# Fitting a minibinder to a tyrosine recombinase domain protein

How can a small helical protein cover a surface where greasy side chains lie beside histidines, arginines and lysines? Nonpolar groups benefit from burial, while polar groups need new partners when they lose their water. This is the problem posed by the target, a Tyr recombinase domain-containing protein from Faecalibaculum rodentium.

Target sequence: MTRLELTDRIDLTLNIRGLSKRTVKIYKTWLTRFFDYVDVEDPSTITLYDCQKFLNHLRNDKNYAIRTHNQAVYALRHLCGTVLMIPYDKNALPRIRPPKTDKPFFSGEQVIQLIDQCEDLELKAAIALSFGCGLRIQEITNIQFRHINKVSHTITIENSKNDRTRTVKYSPSTAAILNSFFLSRQMILRPDDFLFHRKSPQCPMKTSALTQKFSHYIKGFPFSLPEHTFHSLRHSFATMLAWKNVPLPQIQKLMGHASAATTATYIHINESYLVELPDVLTRKEGKSS

Starting binder, 63 residues: DDDEDLIEAFSLYPRARGLNPEDFVYYLRELYGLEGLKEIRDEMKSPYAKEIFEDFIEFLESQ

Modelled complex:
Amino acid sequence: MTRLELTDRIDLTLNIRGLSKRTVKIYKTWLTRFFDYVDVEDPSTITLYDCQKFLNHLRNDKNYAIRTHNQAVYALRHLCGTVLMIPYDKNALPRIRPPKTDKPFFSGEQVIQLIDQCEDLELKAAIALSFGCGLRIQEITNIQFRHINKVSHTITIENSKNDRTRTVKYSPSTAAILNSFFLSRQMILRPDDFLFHRKSPQCPMKTSALTQKFSHYIKGFPFSLPEHTFHSLRHSFATMLAWKNVPLPQIQKLMGHASAATTATYIHINESYLVELPDVLTRKEGKSS
Amino acid sequence: DDDEDLIEAFSLYPRARGLNPEDFVYYLRELYGLEGLKEIRDEMKSPYAKEIFEDFIEFLESQ
């Protein structure tokens, strides 16, 4: 096969795929750079290993981004699979995943230990709301009693920044913890009083106070890491729901993520996001030791 | 920072489900569609989050 014949085949196969003119140009640019790198007289002698060497060469070049590397991968996959018809597994030409956050989370068993050993009913209730309902720390400190419906086991979350509200359902386990906290208050509960408050029930607890109380509390546990924060409970909520096969759009909705597009699309997949959710605080049988 | 929370959830979900990276992007297409993913990207304020979604979109357009 000549270089001209290869170029014509690349053009034909890219046009058949119906890719945008910009994408076609990007692929052809990357394939030109690849052919210059391998520098072979007969393109039919190109191997999968030649492609892997080129990708490794690109990783050692400090002048390009992850997206740029992935463009080369897509171009080489087209060359191998469509033009040269080299049998390959996509894992042999892997794309680079975007960097992940390495923020820690708690296992369900670890959160159960945090709750079971917590003598501070206020802190216990905050932990249960964060892990059991996926609430942000600011949302927790802003809960007023009028937001809680004890009959339906729901909490209405108001977001003053974007005027959006959402309703989250809490489990029987969370309800028991909240009820114990309500009883411990030993006072008349007015609708506008904050669930978590400073000296006056009309003044919400500062988020920094809750953060500090939690950080101090978890130091007594051997699984505690310096990177663990109150926010780690909310990540643990998302992870446990994903593990239990809750659809990603439903998790996003419950967590109050701002994108209107994620909310609108999700309605078509699941018309009721208040459908009964797993109780993430449920203790697994035979795991108490 | 809502965009960062969204990206963290997108990172955690495939780990919990045992999805490889490409299968996760196909899952996102089935959920939102290519046009839905573009709308999500356009609403994001974080440049980092936008770049991640742009990668998802370019991958899907490359198929």
């Amino acid at each position: 096969m000549t270089r001209l014949e290869l170029t014509d085949r690349i053009d034909l196969t890219l046009n058949i795929r119906g890719l945008s003119k910009r994408t076609v140009k990007i692929y052809k640019t990357w394939l030109t750079r690849f052919f210059d790198y391998v520098d072979v007289e007969d393109p039919s002698t190109i191997t999968l290993y030649d492609c892997q060497k080129f990708l490794n060469h690109l990783r050692n070049d400090k002048n390009y981004a992850i997206r740029t590397h992935n463009q080369a991968v897509y171009a080489l996959r087209h060359l191998c699979g469509t033009v040269l018809m080299i049998p390959y597994d996509k894992n042999a030409l892997p794309r680079i995943r975007p960097p992940k956050t390495d923020k820690p989370f708690f296992s369900g068993e670890q959160v159960i230990q945090l709750i079971d050993q917590c003598e501070d009913l206020e802190l216990k209730a905050a932990i249960a709301l964060s892990f059991g309902c996926g609430l942000r720390i600011q949302e927790i400190t802003n809960i007023q009693f009028r937001h809680i419906n004890k009959v339906s086991h729901t909490i209405t979350i108001e977001n003053s920044k974007n005027d959006r509200t959402r309703t989250v359902k809490y489990s029987p386990s969370t309800a028991a913890i909240l009820n114990s906290f309500f009883l411990s208050r030993q006072m008349i509960l007015r609708p506008d009083d904050f669930l978590f408050h400073r000296k006056s029930p009309q003044c919400p607890m500062k988020t920094s106070a809750l953060t500090q109380k939690f950080s101090h509390y978890i130091k007594g546990f051997p699984f505690s890491l310096p990177e663990h924060t109150f926010h780690s409970l909310r990540h643990s909520f998302a992870t446990m729901l994903a593990w239990k096969n809750v659809p990603l759009p439903q998790i996003q909705k419950l967590m109050g993520h701002a994108s209107a597009a994620t909310t609108a699309t999700y309605i078509h997949i699941n018309e009721s996001y208040l459908v009964e959710l797993p109780d993430v605080l449920t203790r697994k049988e035979g795991k108490s030791s | 920072d809502d965009d960062e929370d969204l990206i963290e959830a997108f990172s955690l979900y495939p780990r919990a489900r045992g999805l490889n990276p490409e299968d996760f992007v196909y899952y996102l297409r089935e959920l939102y569609g290519l046009e839905g993913l573009k709308e999500i990207r356009d609403e994001m304020k974080s440049p980092y989050a936008k770049e991640i979604f742009e990668d998802f979109i370019e991958f899907l357009e490359s198929q």

All structures and binding effects here are computed rather than measured, and they may be mistaken.

The binder has four helices. Helix 1 runs from target Arg136 and Arg234 to the nonpolar target residues Ala242, Leu248 and Ile251, and helix 2 also meets Leu248. Each variant is made from and compared with the baseline, the best design so far.

## Leu28Met

Problem: Leu28Met would impair recognition of the target. True?

Solution: Not true; predicted recognition stays steady. Binder Leu28, in helix 2, only grazes target Leu248, and the more flexible methionine finds no lasting partner. The binder shifts, trading contacts elsewhere: its Tyr32, for example, leaves target Pro249 and meets Ala264. The starting design remains the baseline.

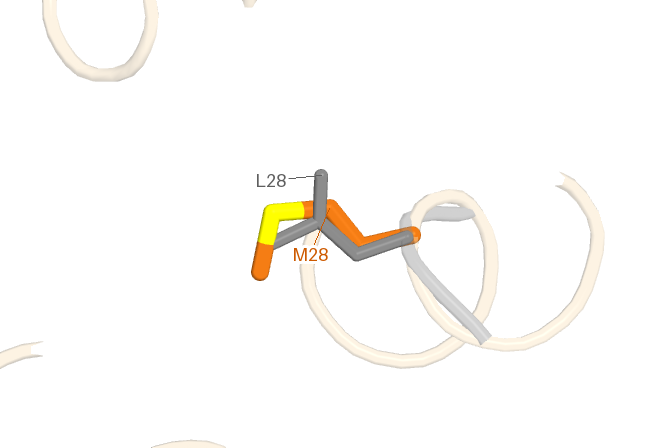
Leu28Met, with the old side chain gray and the new one orange; target residues, blue in close-ups, are too distant to appear here. Dashes in these pictures mark polar contacts in a single prediction; some don't hold up in repeat predictions, and the text doesn't count them.

## Pro21Trp

Problem: Consider Pro21Trp. Does it raise, lower, or preserve binding to the target?

Solution: It raises predicted binding greatly. Binder Pro21, in helix 2, has no stable contact, whereas tryptophan rests against target Arg95 and Pro98. A broad aromatic ring suits both arginine and proline surfaces, which plausibly outweighs the lost packing between binder Leu6 and target Gln252. Trp21 joins the baseline.

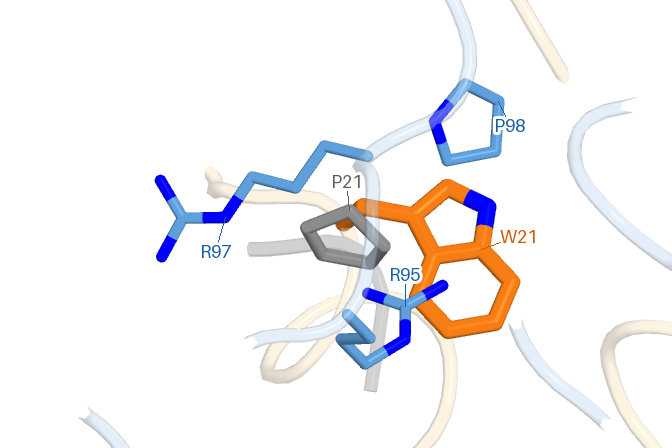
Pro21Trp with target Arg95, Arg97 and Pro98.

## Asn20Asp

Problem: Does Asn20Asp weaken the interaction between the binder and the target?

Solution: No, the modelled interaction is essentially unaffected. Asn20, in a binder loop, brushes target Arg97, and aspartate turns this into a salt bridge. Meanwhile, binder Ala16 loses its packing with target Ala242, and binder Glu43 its hydrogen bond to target Ser259. These changes may cancel out. Asn20 stays.

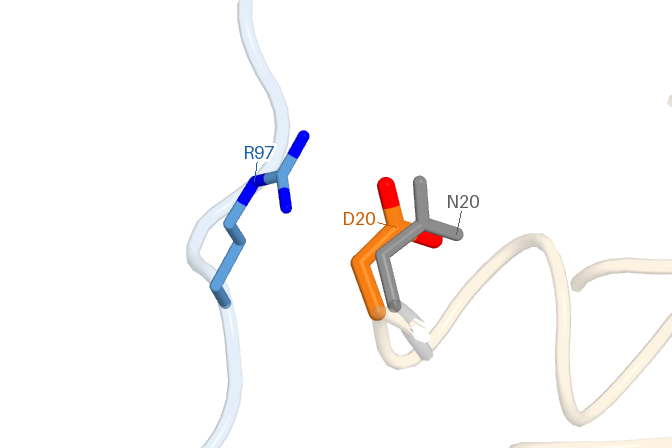
Asn20Asp beside target Arg97.

## Ile40Trp

Problem: What happens to binding in the Ile40Trp variant?

Solution: It is predicted to stay put. Binder Ile40, in helix 3, lies against target Thr262, and the larger tryptophan reaches Ser259 as well. Contacts appear elsewhere, but binder Glu43 loses its hydrogen bond to Ser259, and binder Asp5 its packing with target His257. The extra bulk seems to rearrange the interface without improving it, and it is not kept.

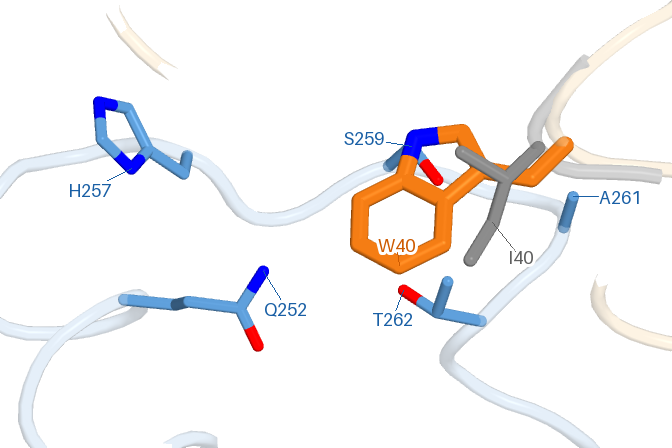
Ile40Trp with target Gln252, His257, Ser259, Ala261 and Thr262.

## Glu61Gln

Problem: Weaker or stronger: the binder with Glu61Gln?

Solution: Neither, by prediction. Binder Glu61, in helix 4, makes a backbone hydrogen bond with target Arg17 and another hydrogen bond with target Thr23. Neutral glutamine retains only a glancing touch on that arginine, suggesting that these bonds contribute little. The baseline is unchanged.

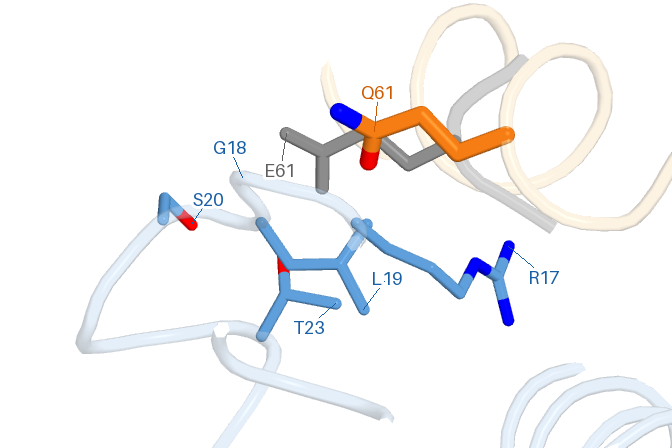
Glu61Gln with target Arg17, Gly18, Leu19, Ser20 and Thr23.

## Glu51Ala

Problem: Glu51Ala would impair recognition of the target. True?

Solution: Not true; recognition is expected to hold. Binder Glu51, in helix 4, packs against target Arg67 and forms a salt bridge with it, while alanine hardly reaches it. Charge pairs often do little more than repay the cost of displacing water, which may be the case here. Glu51 stays.

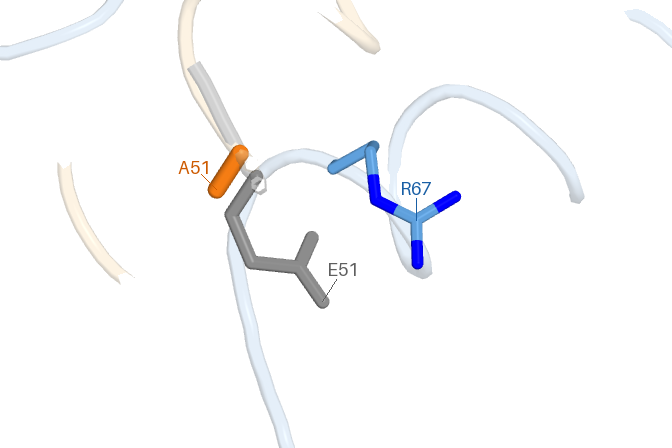
Glu51Ala beside target Arg67.

## Arg17Phe

Problem: Consider Arg17Phe in the binder. Does it raise, lower, or preserve binding?

Solution: It lowers predicted binding sharply. Binder Arg17, in helix 1, lies against target Asn245 and hydrogen-bonds to it. With phenylalanine, the binder cannot be placed reliably, so its new contacts are unknown. The ring cannot replace arginine's hydrogen-bond donors or charge, a plausible cause of the drop. Arg17 is retained.

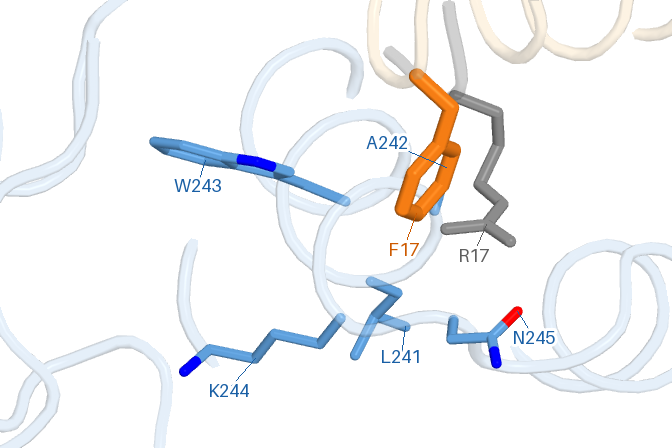
Arg17Phe with target Leu241, Ala242, Trp243, Lys244 and Asn245.

## Ala9Leu and Ile52Val

Problem: Do Ala9Leu and Ile52Val together weaken the interaction?

Solution: No, the predicted interaction tightens. Binder Ala9, in helix 1, only skims target Leu248, Gln252, Met255 and His257. Leucine packs against all of them and Ile251, apparently filling a largely nonpolar hollow. In helix 4, binder Val52 meets target Pro98, whereas the baseline's Ile52 has no consistent partner.

Elsewhere, binder Tyr32 gains a hydrogen bond to target Gln252, and binder Glu8 loses its salt bridge to target Lys103. Leucine's fit is a tempting explanation, but neither mutation is tested alone, so the credit belongs to the pair. Both enter the baseline.

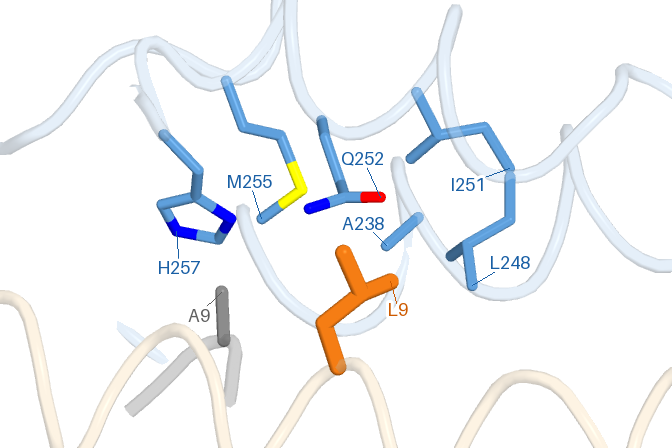
Ala9Leu among target Ala238, Leu248, Ile251, Gln252, Met255 and His257.

## Leu12Lys and Asp55Asn

Problem: What happens to binding in the variant with Leu12Lys and Asp55Asn?

Solution: It is predicted to fall steeply. Binder Leu12, in helix 1, sits against target Phe105 and His235, and binder Asp55, in helix 4, forms salt bridges with target Arg95 and Arg97. No trustworthy arrangement emerges for the variant. Lysine may put a charge where nonpolar packing is needed, and asparagine removes a partner for the arginines. Either or both could be responsible, and neither is kept.

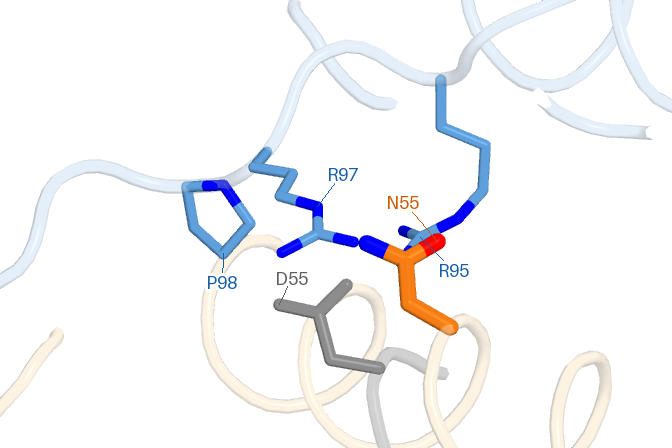
Asp55Asn with target Arg95, Arg97 and Pro98.

## Leu31Gln

Problem: Weaker or stronger: the binder with Leu31Gln?

Solution: Stronger, as modelled. Binder Leu31, in helix 2, touches target Leu248 and Pro249 and makes a backbone hydrogen bond with Thr265. Glutamine keeps only the Pro249 contact, so local packing does not explain the gain.

The binder also resettles. Although some packing is lost, its Asp5 now hydrogen-bonds to target His231, its Tyr13 bonds to the backbone of target Val246, and its Tyr32 reaches target Leu248. The benefit may come from this new seating. Gln31 is carried forward.

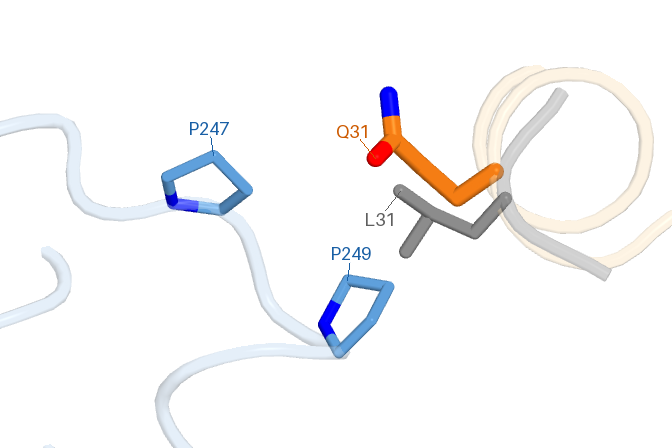
Leu31Gln with target Pro247 and Pro249.

## Asn20Asp revisited

Problem: On the present baseline, Asn20Asp would impair recognition. True?

Solution: Not true; computed recognition is again about the same. This time neither residue in the binder loop holds a target contact, so the salt bridge to target Arg97 evidently depends on context. With or without that bridge, aspartate brings no clear advantage, and Asn20 stays.

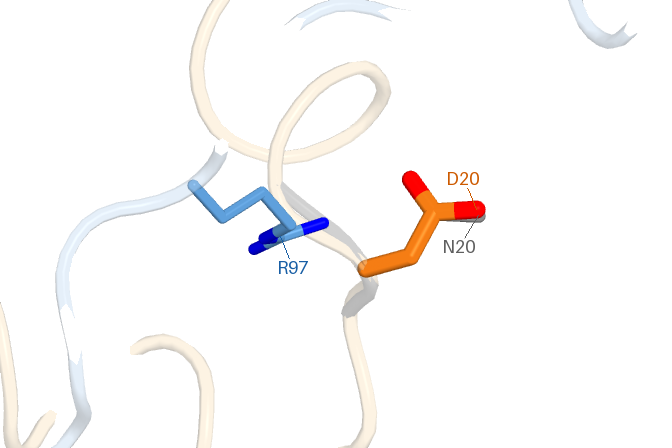
Asn20Asp shown with target Arg97.

## Tyr27Trp

Problem: Consider Tyr27Trp. Does it raise, lower, or preserve binding?

Solution: It lowers predicted binding by a wide margin. Binder Tyr27, in helix 2, both packs against target Leu248 and hydrogen-bonds to its backbone. Tryptophan keeps only the packing. Binder Tyr13 also loses its bond to target Val246, and binder Arg17 its packing with target Asn245. Tyrosine's size and hydroxyl probably suit this spot in a way the bulkier indole cannot. Tyr27 remains.

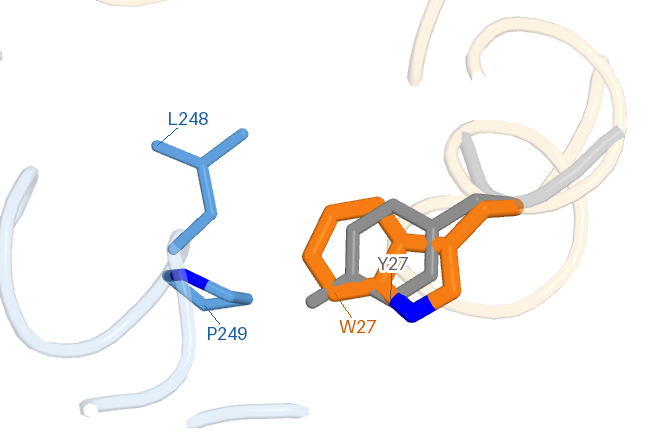
Tyr27Trp with target Leu248 and Pro249.

## Glu4Ile

Problem: Does Glu4Ile weaken the interaction between the binder and the target?

Solution: Yes, it greatly weakens the modelled interaction. Binder Glu4, in helix 1, has no persistent contact, while isoleucine gains packing and a backbone hydrogen bond with target His257. However, the binder moves, and its Asp5 and Arg17 lose their packing with target His257 and Asn245, respectively. The new contact may pull helix 1 out of place, and removing a negative charge near a basic surface could also matter. Glu4 is retained.

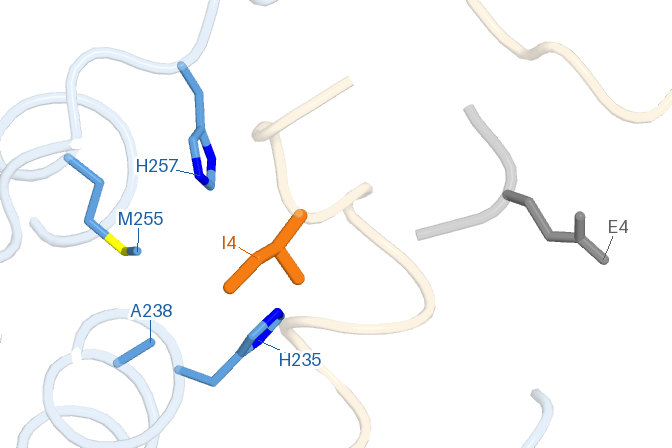
Glu4Ile with target His235, Ala238, Met255 and His257.

## Tyr48Met

Problem: What happens to binding in the Tyr48Met variant?

Solution: It is expected to stay level. In this baseline, binder Tyr48 in helix 4 has no regular target partner, and methionine finds none either, which probably explains the tolerance. The mutation is not adopted.

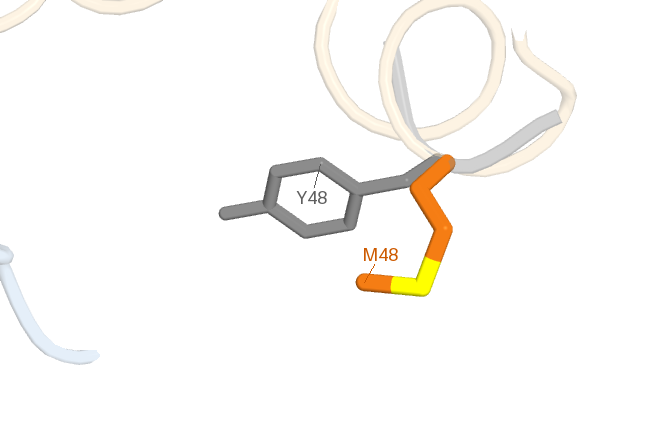
Tyr48Met, with no target residue near enough to draw.

## What the target wants from a binder

The best design overall carries Ala9Leu, Pro21Trp, Leu31Gln and Ile52Val. It is predicted to bind far better than the start, with a confidently modelled interface.

Final sequence: DDDEDLIELFSLYPRARGLNWEDFVYYLREQYGLEGLKEIRDEMKSPYAKEVFEDFIEFLESQ

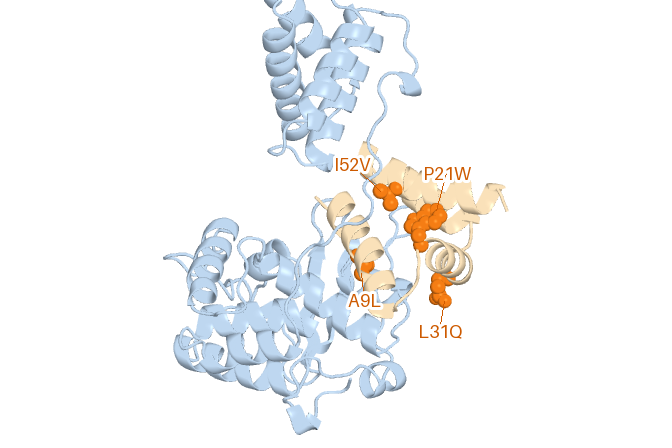
The final complex, with the target pale blue, the binder pale orange and the side chains that differ from the start as orange spheres.

The predictions favor an interface carried by binder helices 1 and 2. At its center, binder Leu9, Phe10, Tyr13, Phe24, Tyr27 and Tyr32 gather nonpolar surface around target Leu248. The tyrosines also supply hydrogen bonds, to target Gln252 and the backbones of Val246 and Leu248. Along helix 1, acidic Asp2, Asp5 and Glu8 pair with target Arg136, Arg234 and Lys103, respectively. Binder Leu12 covers target His235, and binder Arg17 offers a hydrogen bond to target Asn245.

The predictions also favor polar glutamine at binder position 31 and tryptophan at 21, although neither Trp21 nor Val52 keeps a steady contact in the final model. They show little response to the substitutions tried at binder positions 20, 28, 40, 48, 51 and 61. They argue against phenylalanine at 17, tryptophan at 27, isoleucine at 4, and lysine at 12 combined with asparagine at 55. Overall, they favor filling the nonpolar center while preserving the polar contacts around it.